Q: The target is the CRISPR system Cms protein Csm2 from Fervidobacterium thailandense.

Target sequence: MVEKLDKIEKEVETVLNIGNCDPDGSGMIQVADKYASKTARNVTTTQIRKVFNQISKLAPGNSNCKYSLNMILVNFIYNSKRHSYPPGFTNFIVSLIKRTVESGKDEVRRFKDFFEAYLAYHKYHRGK

Starting minibinder: NSADENKTPEEHEAEIERLYAEGTPSEREMIEFLRRNYGGLPKRDQAELLREVLRLLRLIDAQ

In silico complex, binder last:
Amino acid sequence: MVEKLDKIEKEVETVLNIGNCDPDGSGMIQVADKYASKTARNVTTTQIRKVFNQISKLAPGNSNCKYSLNMILVNFIYNSKRHSYPPGFTNFIVSLIKRTVESGKDEVRRFKDFFEAYLAYHKYHRGK
Amino acid sequence: NSADENKTPEEHEAEIERLYAEGTPSEREMIEFLRRNYGGLPKRDQAELLREVLRLLRLIDAQ
């Protein structure tokens, strides 16, 4: 559990480009592909899109981003419980959202970019 | 889990109220958010959702 959380924290930092650790986005893309592959069977595209539909509406720097991210967080956890998402995926997404809530506009932008990459790869892996 | 299936809605509501009373300020804000947005669910489902939300947030915060 602790070792998995340490790995998840590193992945979250990569996705959000903390400390400019992933300036070209290649790490973010790799994380998106990884989780999309692991969830291709257990999470439907419809389920993912419903939970993340609000992500596309996030406006980085807007004062209501914290409220919107908390709504996304609770919606995700609700669906994760209902549909029995893999615990590693759930822990990663919850950690990612929570870190994004605590962060600024650049991290919100990276969060939105991650979502786009994840959805694209999820679609690809389901079609294979 | 089996114990949850035997609880009445009133017992689930009391659990939610206890978790609220015992929660940190941040946790209380999340519970209020959950009630506002998921208050239409059966009380068992509300309690299950709340427990899972708090479990995950506390797990992450322990790092």
């Amino acid at each position: 559990m602790v070792e998995k959380l340490d790995k998840i924290e590193k992945e979250v930092e990569t996705v959000l480009n903390i400390g400019n650790c992933d300036p070209d986005g290649s790490g973010m893309i790799q994380v998106a592909d990884k989780y999309a592959s692991k969830t291709a069977r257990n999470v439907t595209t419809t389920q993912i899109r419903k939970v993340f539909n609000q992500i596309s509406k996030l406006a980085p720097g807007n004062s209501n981003c914290k409220y919107s991210l908390n709504m996304i967080l609770v919606n995700f956890i609700y669906n994760s419980k209902r549909h029995s998402y893999p615990p590693g995926f759930t822990n990663f997404i919850v950690s990612l959202i929570k870190r994004t809530v605590e962060s600024g506009k650049d991290e919100v932008r990276r969060f939105k970019d991650f979502f786009e990459a994840y959805l694209a790869y999820h679609k690809y892996h389901r079609g294979k | 889990n089996s114990a949850d299936e035997n609880k009445t809605p009133e017992e689930h509501e009391a659990e939610i109220e206890r978790l609220y009373a015992e929660g940190t300020p941040s946790e209380r804000e999340m519970i209020e958010f959950l009630r506002r947005n998921y208050g239409g669910l059966p009380k068992r489902d509300q309690a299950e959702l709340l427990r899972e939300v708090l479990r995950l947030l506390r797990l992450i915060d322990a790092q």

A: All structures and binding outcomes here are computational estimates, and none has been measured.

Q: The binder's Y38 lies against the target's V74 and Y78 and hydrogen-bonds to N75. Can I order Y38I without worrying about losing binding?

A: No, binding is predicted to drop, and the mutant cannot be placed reliably on the target. A short, branched isoleucine probably covers less surface than the ring. The starting design remains the running best.

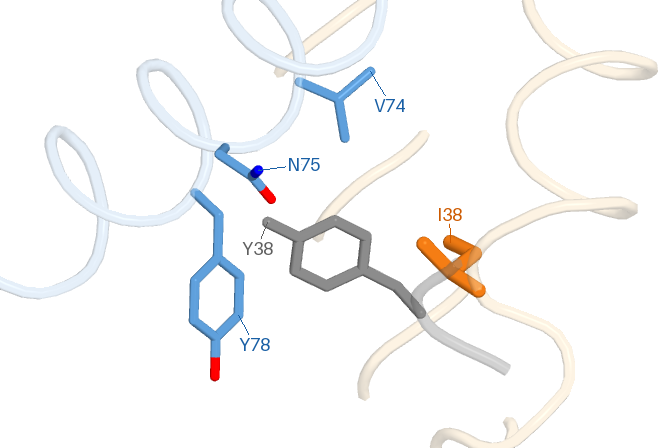
Y38I beside the target's V74, N75 and Y78, with the old side chain gray, the new one orange and target residues blue. Here and below, any dashes link polar atoms that lie close in one sampled model; a bond that most other predictions lack is treated as absent in the text.

Q: The binder's E29 grazes the target's K66, and L59 touches its M1 and L5. Does E29W/L59M help or hurt?

A: Neither, in the prediction, so it is not kept. W29 meets the target's N70, and M59 shifts to N91. The new contacts may simply offset the old ones.

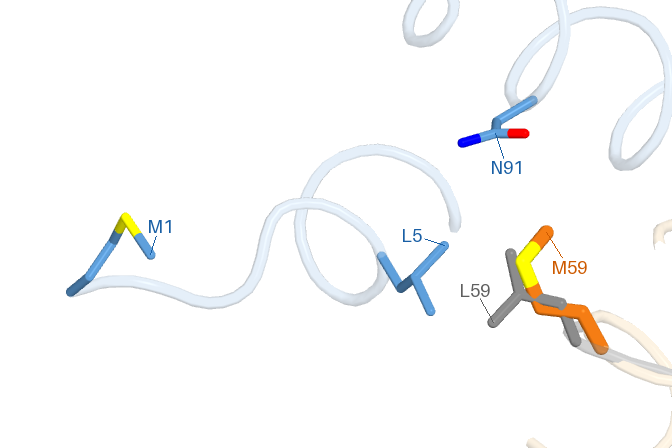
L59M with the target's M1, L5 and N91.

Q: E52, in the binder's fourth helix, rests against the target's I77. Does E52P sacrifice binding strength?

A: Yes, predicted strength falls, and the binding position becomes uncertain. Proline cannot donate a backbone hydrogen bond, so it may distort this contact helix. We keep E52.

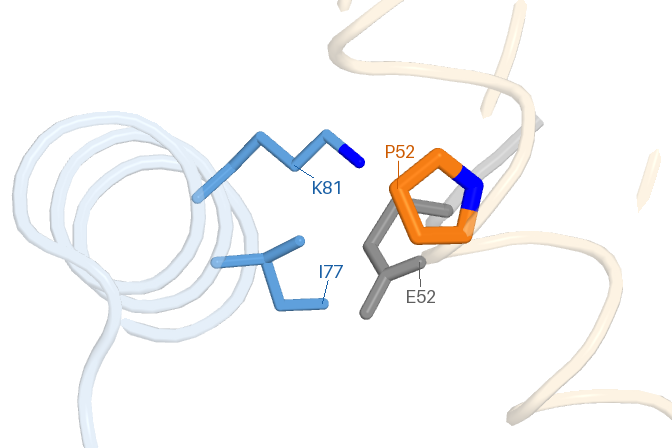
E52P laid onto the earlier design's pose, near the target's I77 and K81.

Q: Q63, at the binder's tail, touches the target's L5. With Q63F, how would it fare against the running best?

A: Likely on par, though the model is unsure where this mutant sits. Nothing shows the ring gaining a useful contact, and Q63 stays.

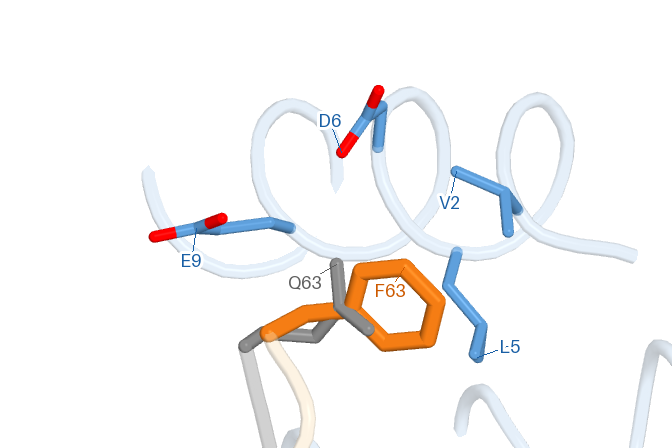
Q63F near the target's V2, L5, D6 and E9.

Q: The binder's L57 brushes the target's L73 and K98, while I60 sits against V94, S95 and K98. Does L57Q/I60W improve, impair or maintain binding?

A: It likely impairs binding and is dropped. No dependable arrangement emerges. Tryptophan may crowd the surface around the target's V94, or glutamine may weaken hydrophobic packing along the binder's fourth helix.

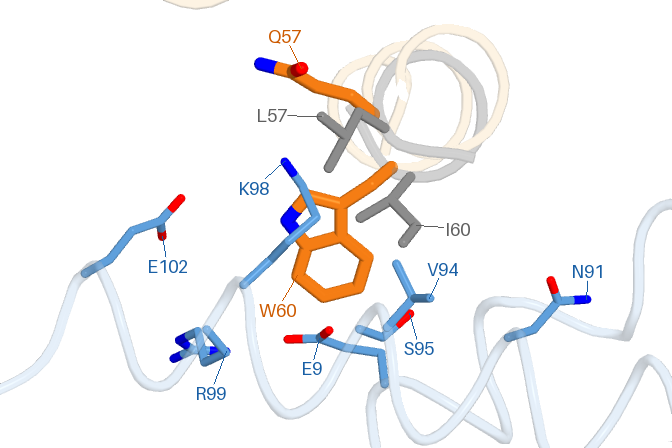
L57Q/I60W with the target's V94, S95, K98 and nearby residues.

Q: The binder's loop residue L41 touches the target's Y78, and L57 skims L73 and K98. With L41I/L57V, should we expect an improvement?

A: No, expect a decline, so both leucines stay. The modelled complex is too uncertain to give contacts. Both replacements branch close to the backbone, which might fit poorly, and valine is also less comfortable in a helix.

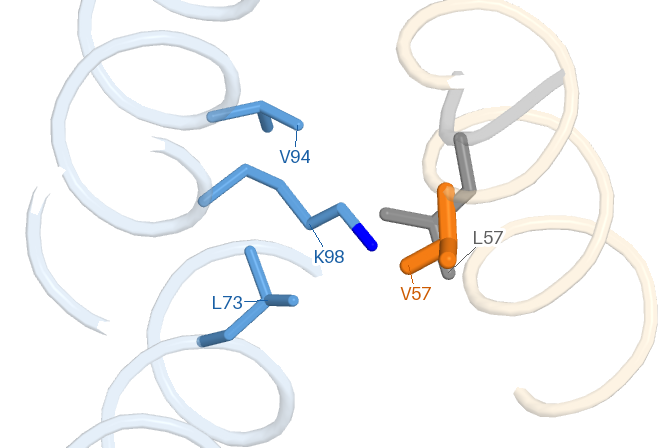
L57V near the target's L73, V94 and K98.

Q: The binder's Y38 still touches the target's V74 and Y78 and hydrogen-bonds to N75. Can I order Y38F without risking binding?

A: Yes, predicted binding improves greatly, making this the running best. F38 lies against the target's M71, V74 and N75, giving up the hydrogen bond and the Y78 contact, while the binder's L49 gains V74. Without its hydroxyl, the ring can probably settle better onto the hydrophobic M71 and V74. A hydrogen bond is not always worth keeping.

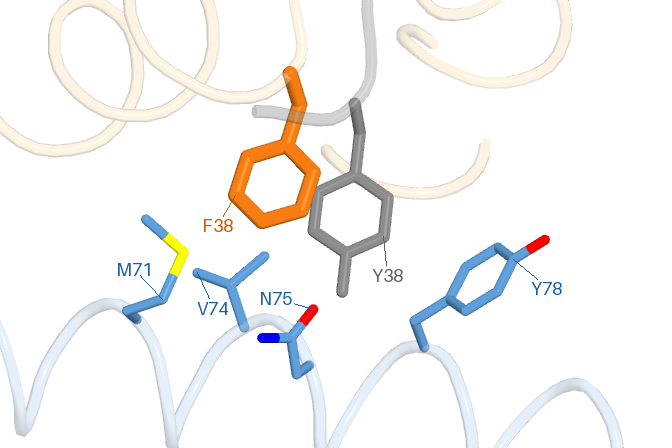
Y38F among the target's M71, V74, N75 and Y78.

Q: The binder's L41 now has no consistent partner, and V53 touches the target's I77. Does L41M/V53I help or hurt?

A: It is predicted to help, and joins Y38F in the running best. M41 reaches the target's Y78, I53 spans V74 and I77, and the binder's E52 picks up K81. Longer hydrophobic side chains plausibly close gaps, though the credit cannot be divided between them.

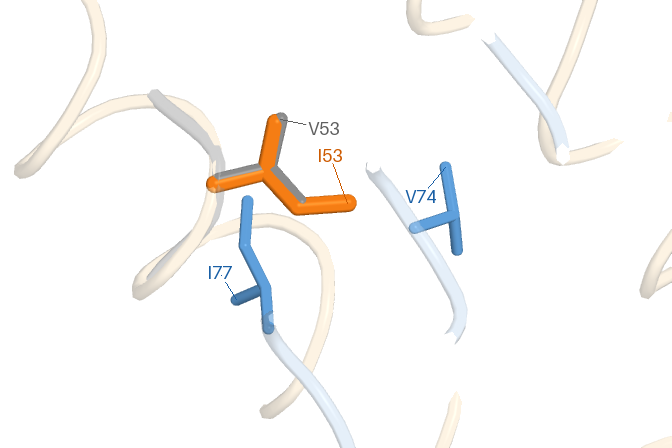
V53I beside the target's V74 and I77.

Q: The binder's E52 now contacts the target's I77 and K81, and L57 contacts K98. Does E52R/L57F sacrifice strength?

A: Yes, the predicted loss is large, and the mutant is set aside. Its placement is unresolved. Arginine would bring positive charge next to the target's K81, and phenylalanine may be too bulky at binder position 57.

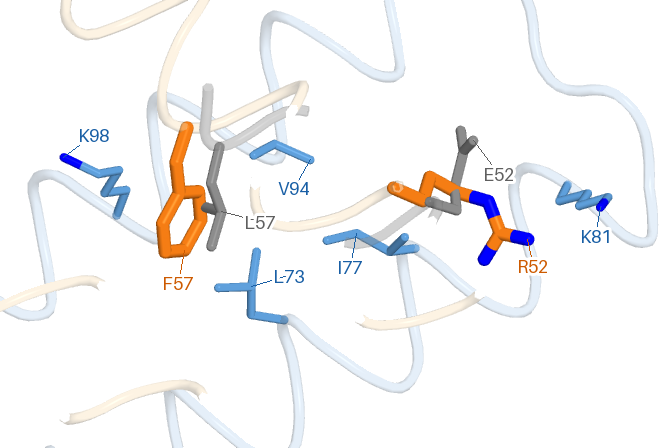
E52R/L57F with the target's L73, I77, K81, V94 and K98.

Q: The binder's N37 hydrogen-bonds to the target's Y67 and touches both it and M71, while E52 meets I77 and K81. How would N37L/E52D fare against the running best?

A: Likely far worse, so neither mutation stays. The model finds no convincing fit. Leucine cannot make asparagine's hydrogen bond, and aspartate keeps the charge but may be too short to lie along the target's I77 and K81.

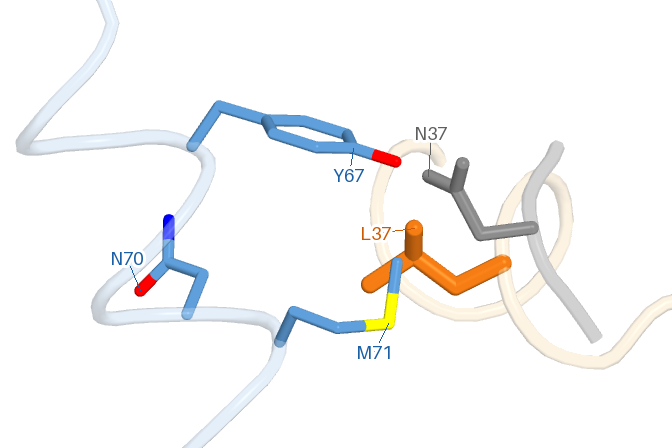
N37L laid onto the earlier design's pose, beside the target's Y67, N70 and M71.

Q: The binder's F38 covers the target's M71, V74 and N75, and I60 meets V94 and S95. What is your estimate for F38Y/I60K?

A: It likely impairs binding severely and is discarded, with no trustworthy structure to inspect. It restores the hydroxyl whose removal was favored earlier. Lysine may add to the cost by bringing charge near the target's hydrophobic V94 and positive K98.

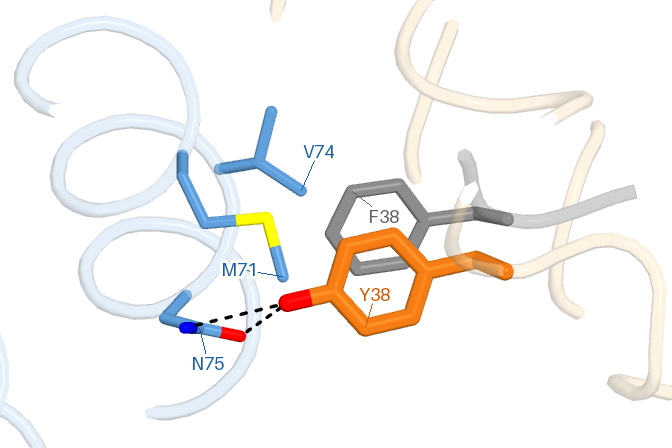
F38Y with the target's M71, V74 and N75.

Q: The binder's F33 sits against the target's Y67, N70, M71 and V74, and F38 against M71, V74 and N75. Should we expect F33Y/F38S to improve binding?

A: No, expect a steep decline and an ill-defined complex. Both phenylalanines stay. Serine removes a ring and tyrosine adds a hydroxyl, so either could spoil the hydrophobic cover over the target's M71 and V74.

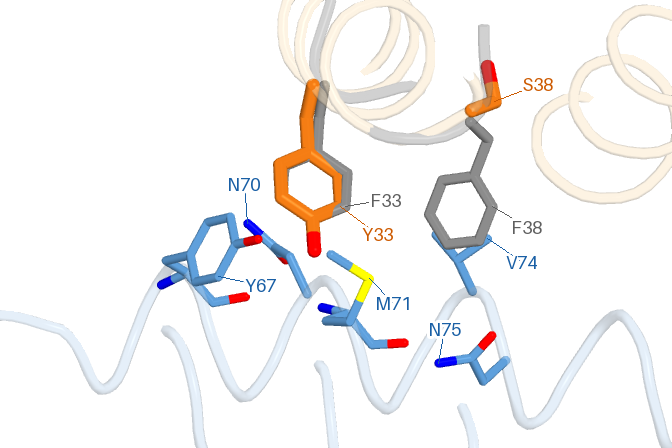
F33Y/F38S laid onto the earlier design's pose, with the target's Y67, N70, M71, V74 and N75.

Q: The binder's L34 has no lasting target contact, and I60 touches the target's V94 and S95. Can I order L34F/I60V without losing binding?

A: Yes, binding is expected to improve, and this becomes the running best. F34 reaches the target's V74, which the binder's F33 and L49 no longer touch, while V60 retains V94 and S95. The new ring may cover V74 better, or valine may fit more easily; neither mutation is seen alone.

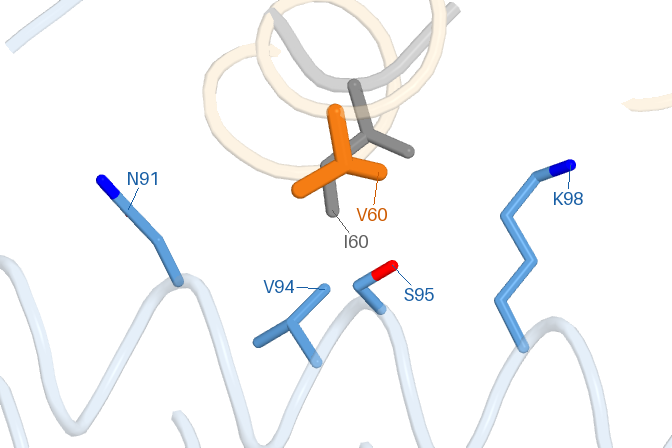
I60V near the target's N91, V94, S95 and K98.

Q: The binder's N37 still hydrogen-bonds to the target's Y67 and touches M71, and Q63 touches L5. Does N37R/Q63M help or hurt?

A: It hurts badly in the prediction and is not kept. R37 hydrogen-bonds to the target's N75 instead, and M63 touches L5 and E9. Elsewhere, the binder's M30 gains N70 and V74, and F38 trades M71 for Y78, while F34 loses V74 and E52 loses I77. The binder seems to shift into a poorer fit, perhaps because the link to Y67 is gone.

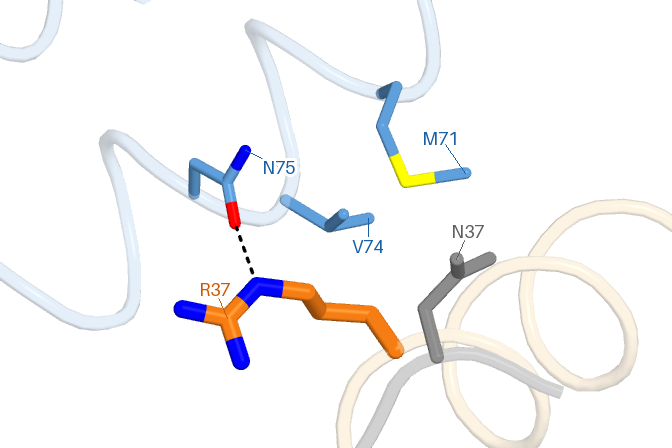
N37R with the old binder laid onto the new pose, near the target's M71, V74 and N75.

Q: The binder's F33 contacts the target's Y67, N70 and M71, and L49 contacts I77 and Y78. Does F33Q/L49N sacrifice strength?

A: Yes, predicted strength falls sharply, so the running best stands. No clear binding position remains. Both mutations put polar amides against largely hydrophobic surface, where they would probably shed water for little return.

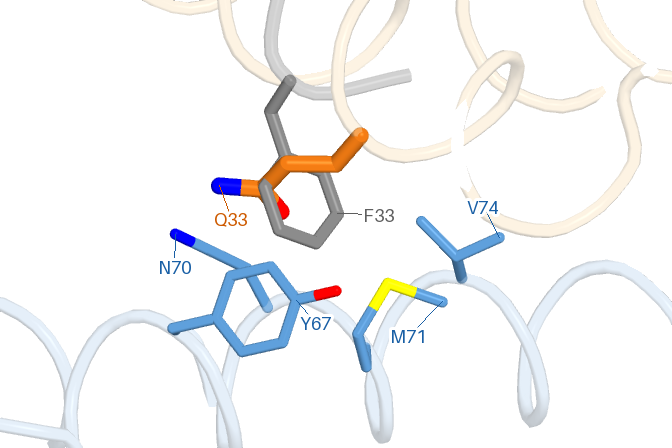
F33Q with the target's Y67, N70, M71 and V74.

Q: The binder's M30 only grazes the target's N70, L73 and V74, while L49 rests on I77 and Y78. How would M30Y/L49M compare with the running best?

A: Likely far worse, and it is dropped. Yet Y30 hydrogen-bonds to the target's N70 and touches both it and L73, and M49 retains I77 and Y78. These contacts do not explain the loss.

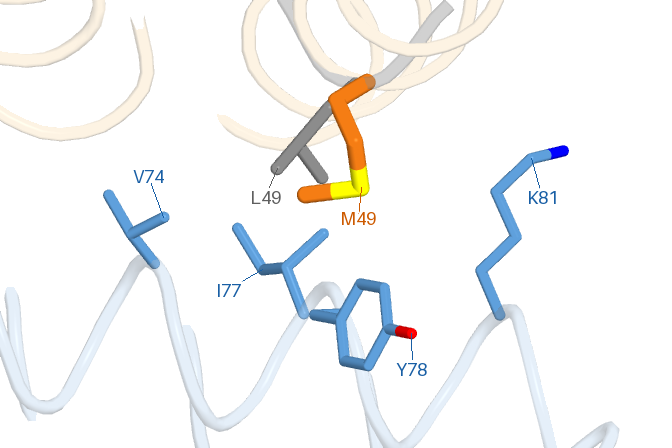
L49M beside the target's V74, I77, Y78 and K81.

Q: The binder's N37 hydrogen-bonds to the target's Y67 and meets M71, and F38 sits on M71 and V74. Does N37S/F38W improve, impair or maintain binding?

A: It likely impairs binding heavily, leaving the pose in doubt, and is not adopted. Serine may be too short to reach the target's Y67, and tryptophan too large for the space phenylalanine fills.

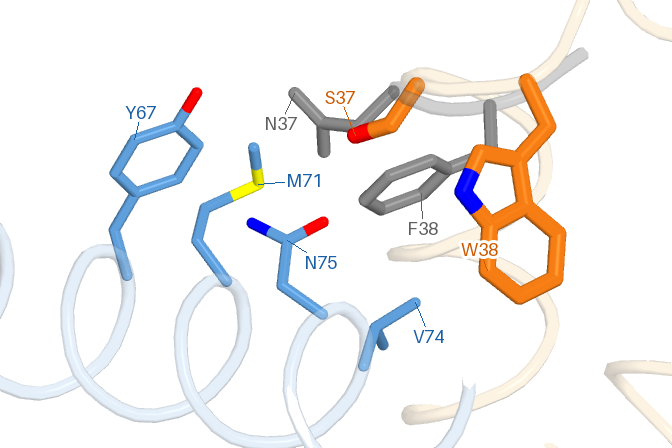
N37S/F38W laid onto the earlier design's pose, with the target's Y67, M71, V74 and N75.

Q: The binder's E29 now forms a salt bridge with the target's K66, and F38 touches M71 and V74. Should we expect E29I/F38L to improve binding?

A: No, expect a large decline, so the running best is unchanged. I29 finds no stable partner, L38 keeps only the target's V74, and the binder's F34 loses V74. Since replacing E29 made little difference in an earlier pair, losing the ring may matter more, although E29 had no salt bridge then.

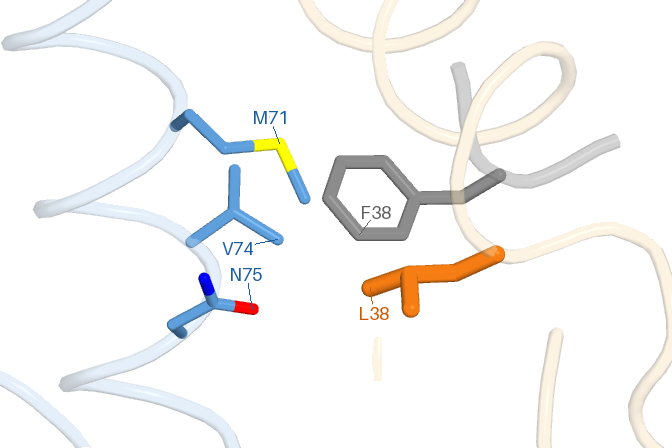
F38L near the target's M71, V74 and N75.

Q: Which design is best overall?

A: The one carrying L34F/Y38F/L41M/V53I/I60V. It has a confidently modelled interface and is predicted to bind far better than the start.

Final sequence: NSADENKTPEEHEAEIERLYAEGTPSEREMIEFFRRNFGGMPKRDQAELLREILRLLRLVDAQ

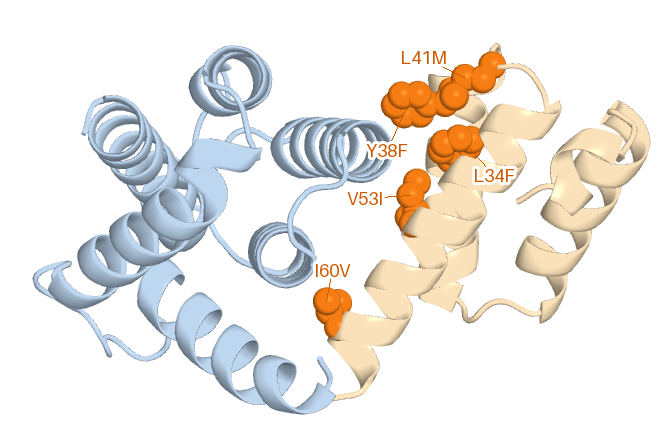
The final complex, with the target pale blue, the binder pale orange and the side chains that differ from the start as orange spheres.

Q: What does this target want from a binder?

A: The predictions favor hydrophobic cover over the target's Y67, M71, V74, I77 and Y78. From the binder's third helix, F33 meets Y67, N70 and M71, F34 meets V74, and F38 meets M71 and V74. Phenylalanine at 38 has the clearest support, since that mutation alone gives a large predicted gain.

On the binder's fourth helix, they favor aliphatic side chains: L49 against the target's I77 and Y78, I53 against V74 and I77, L56 against I77, T90 and V94, L57 against K98, and a compact V60 against V94 and S95. M41 arrives with a predicted gain, but its Y78 contact does not persist.

The binder's polar residues complete the fit. N37 hydrogen-bonds to the target's Y67, E52 lies along I77 and K81, and E29 and D61 form salt bridges with K66 and K98. L56 and D61 are never varied, so their value is inferred from contacts alone.

The predictions disfavor proline at binder position 52 and isoleucine or tyrosine at 38. With less certainty, because the mutations come in pairs, they also disfavor other replacements at 37, 38, 52 and 57, polar groups at 33 and 49, and bulk or positive charge at 60.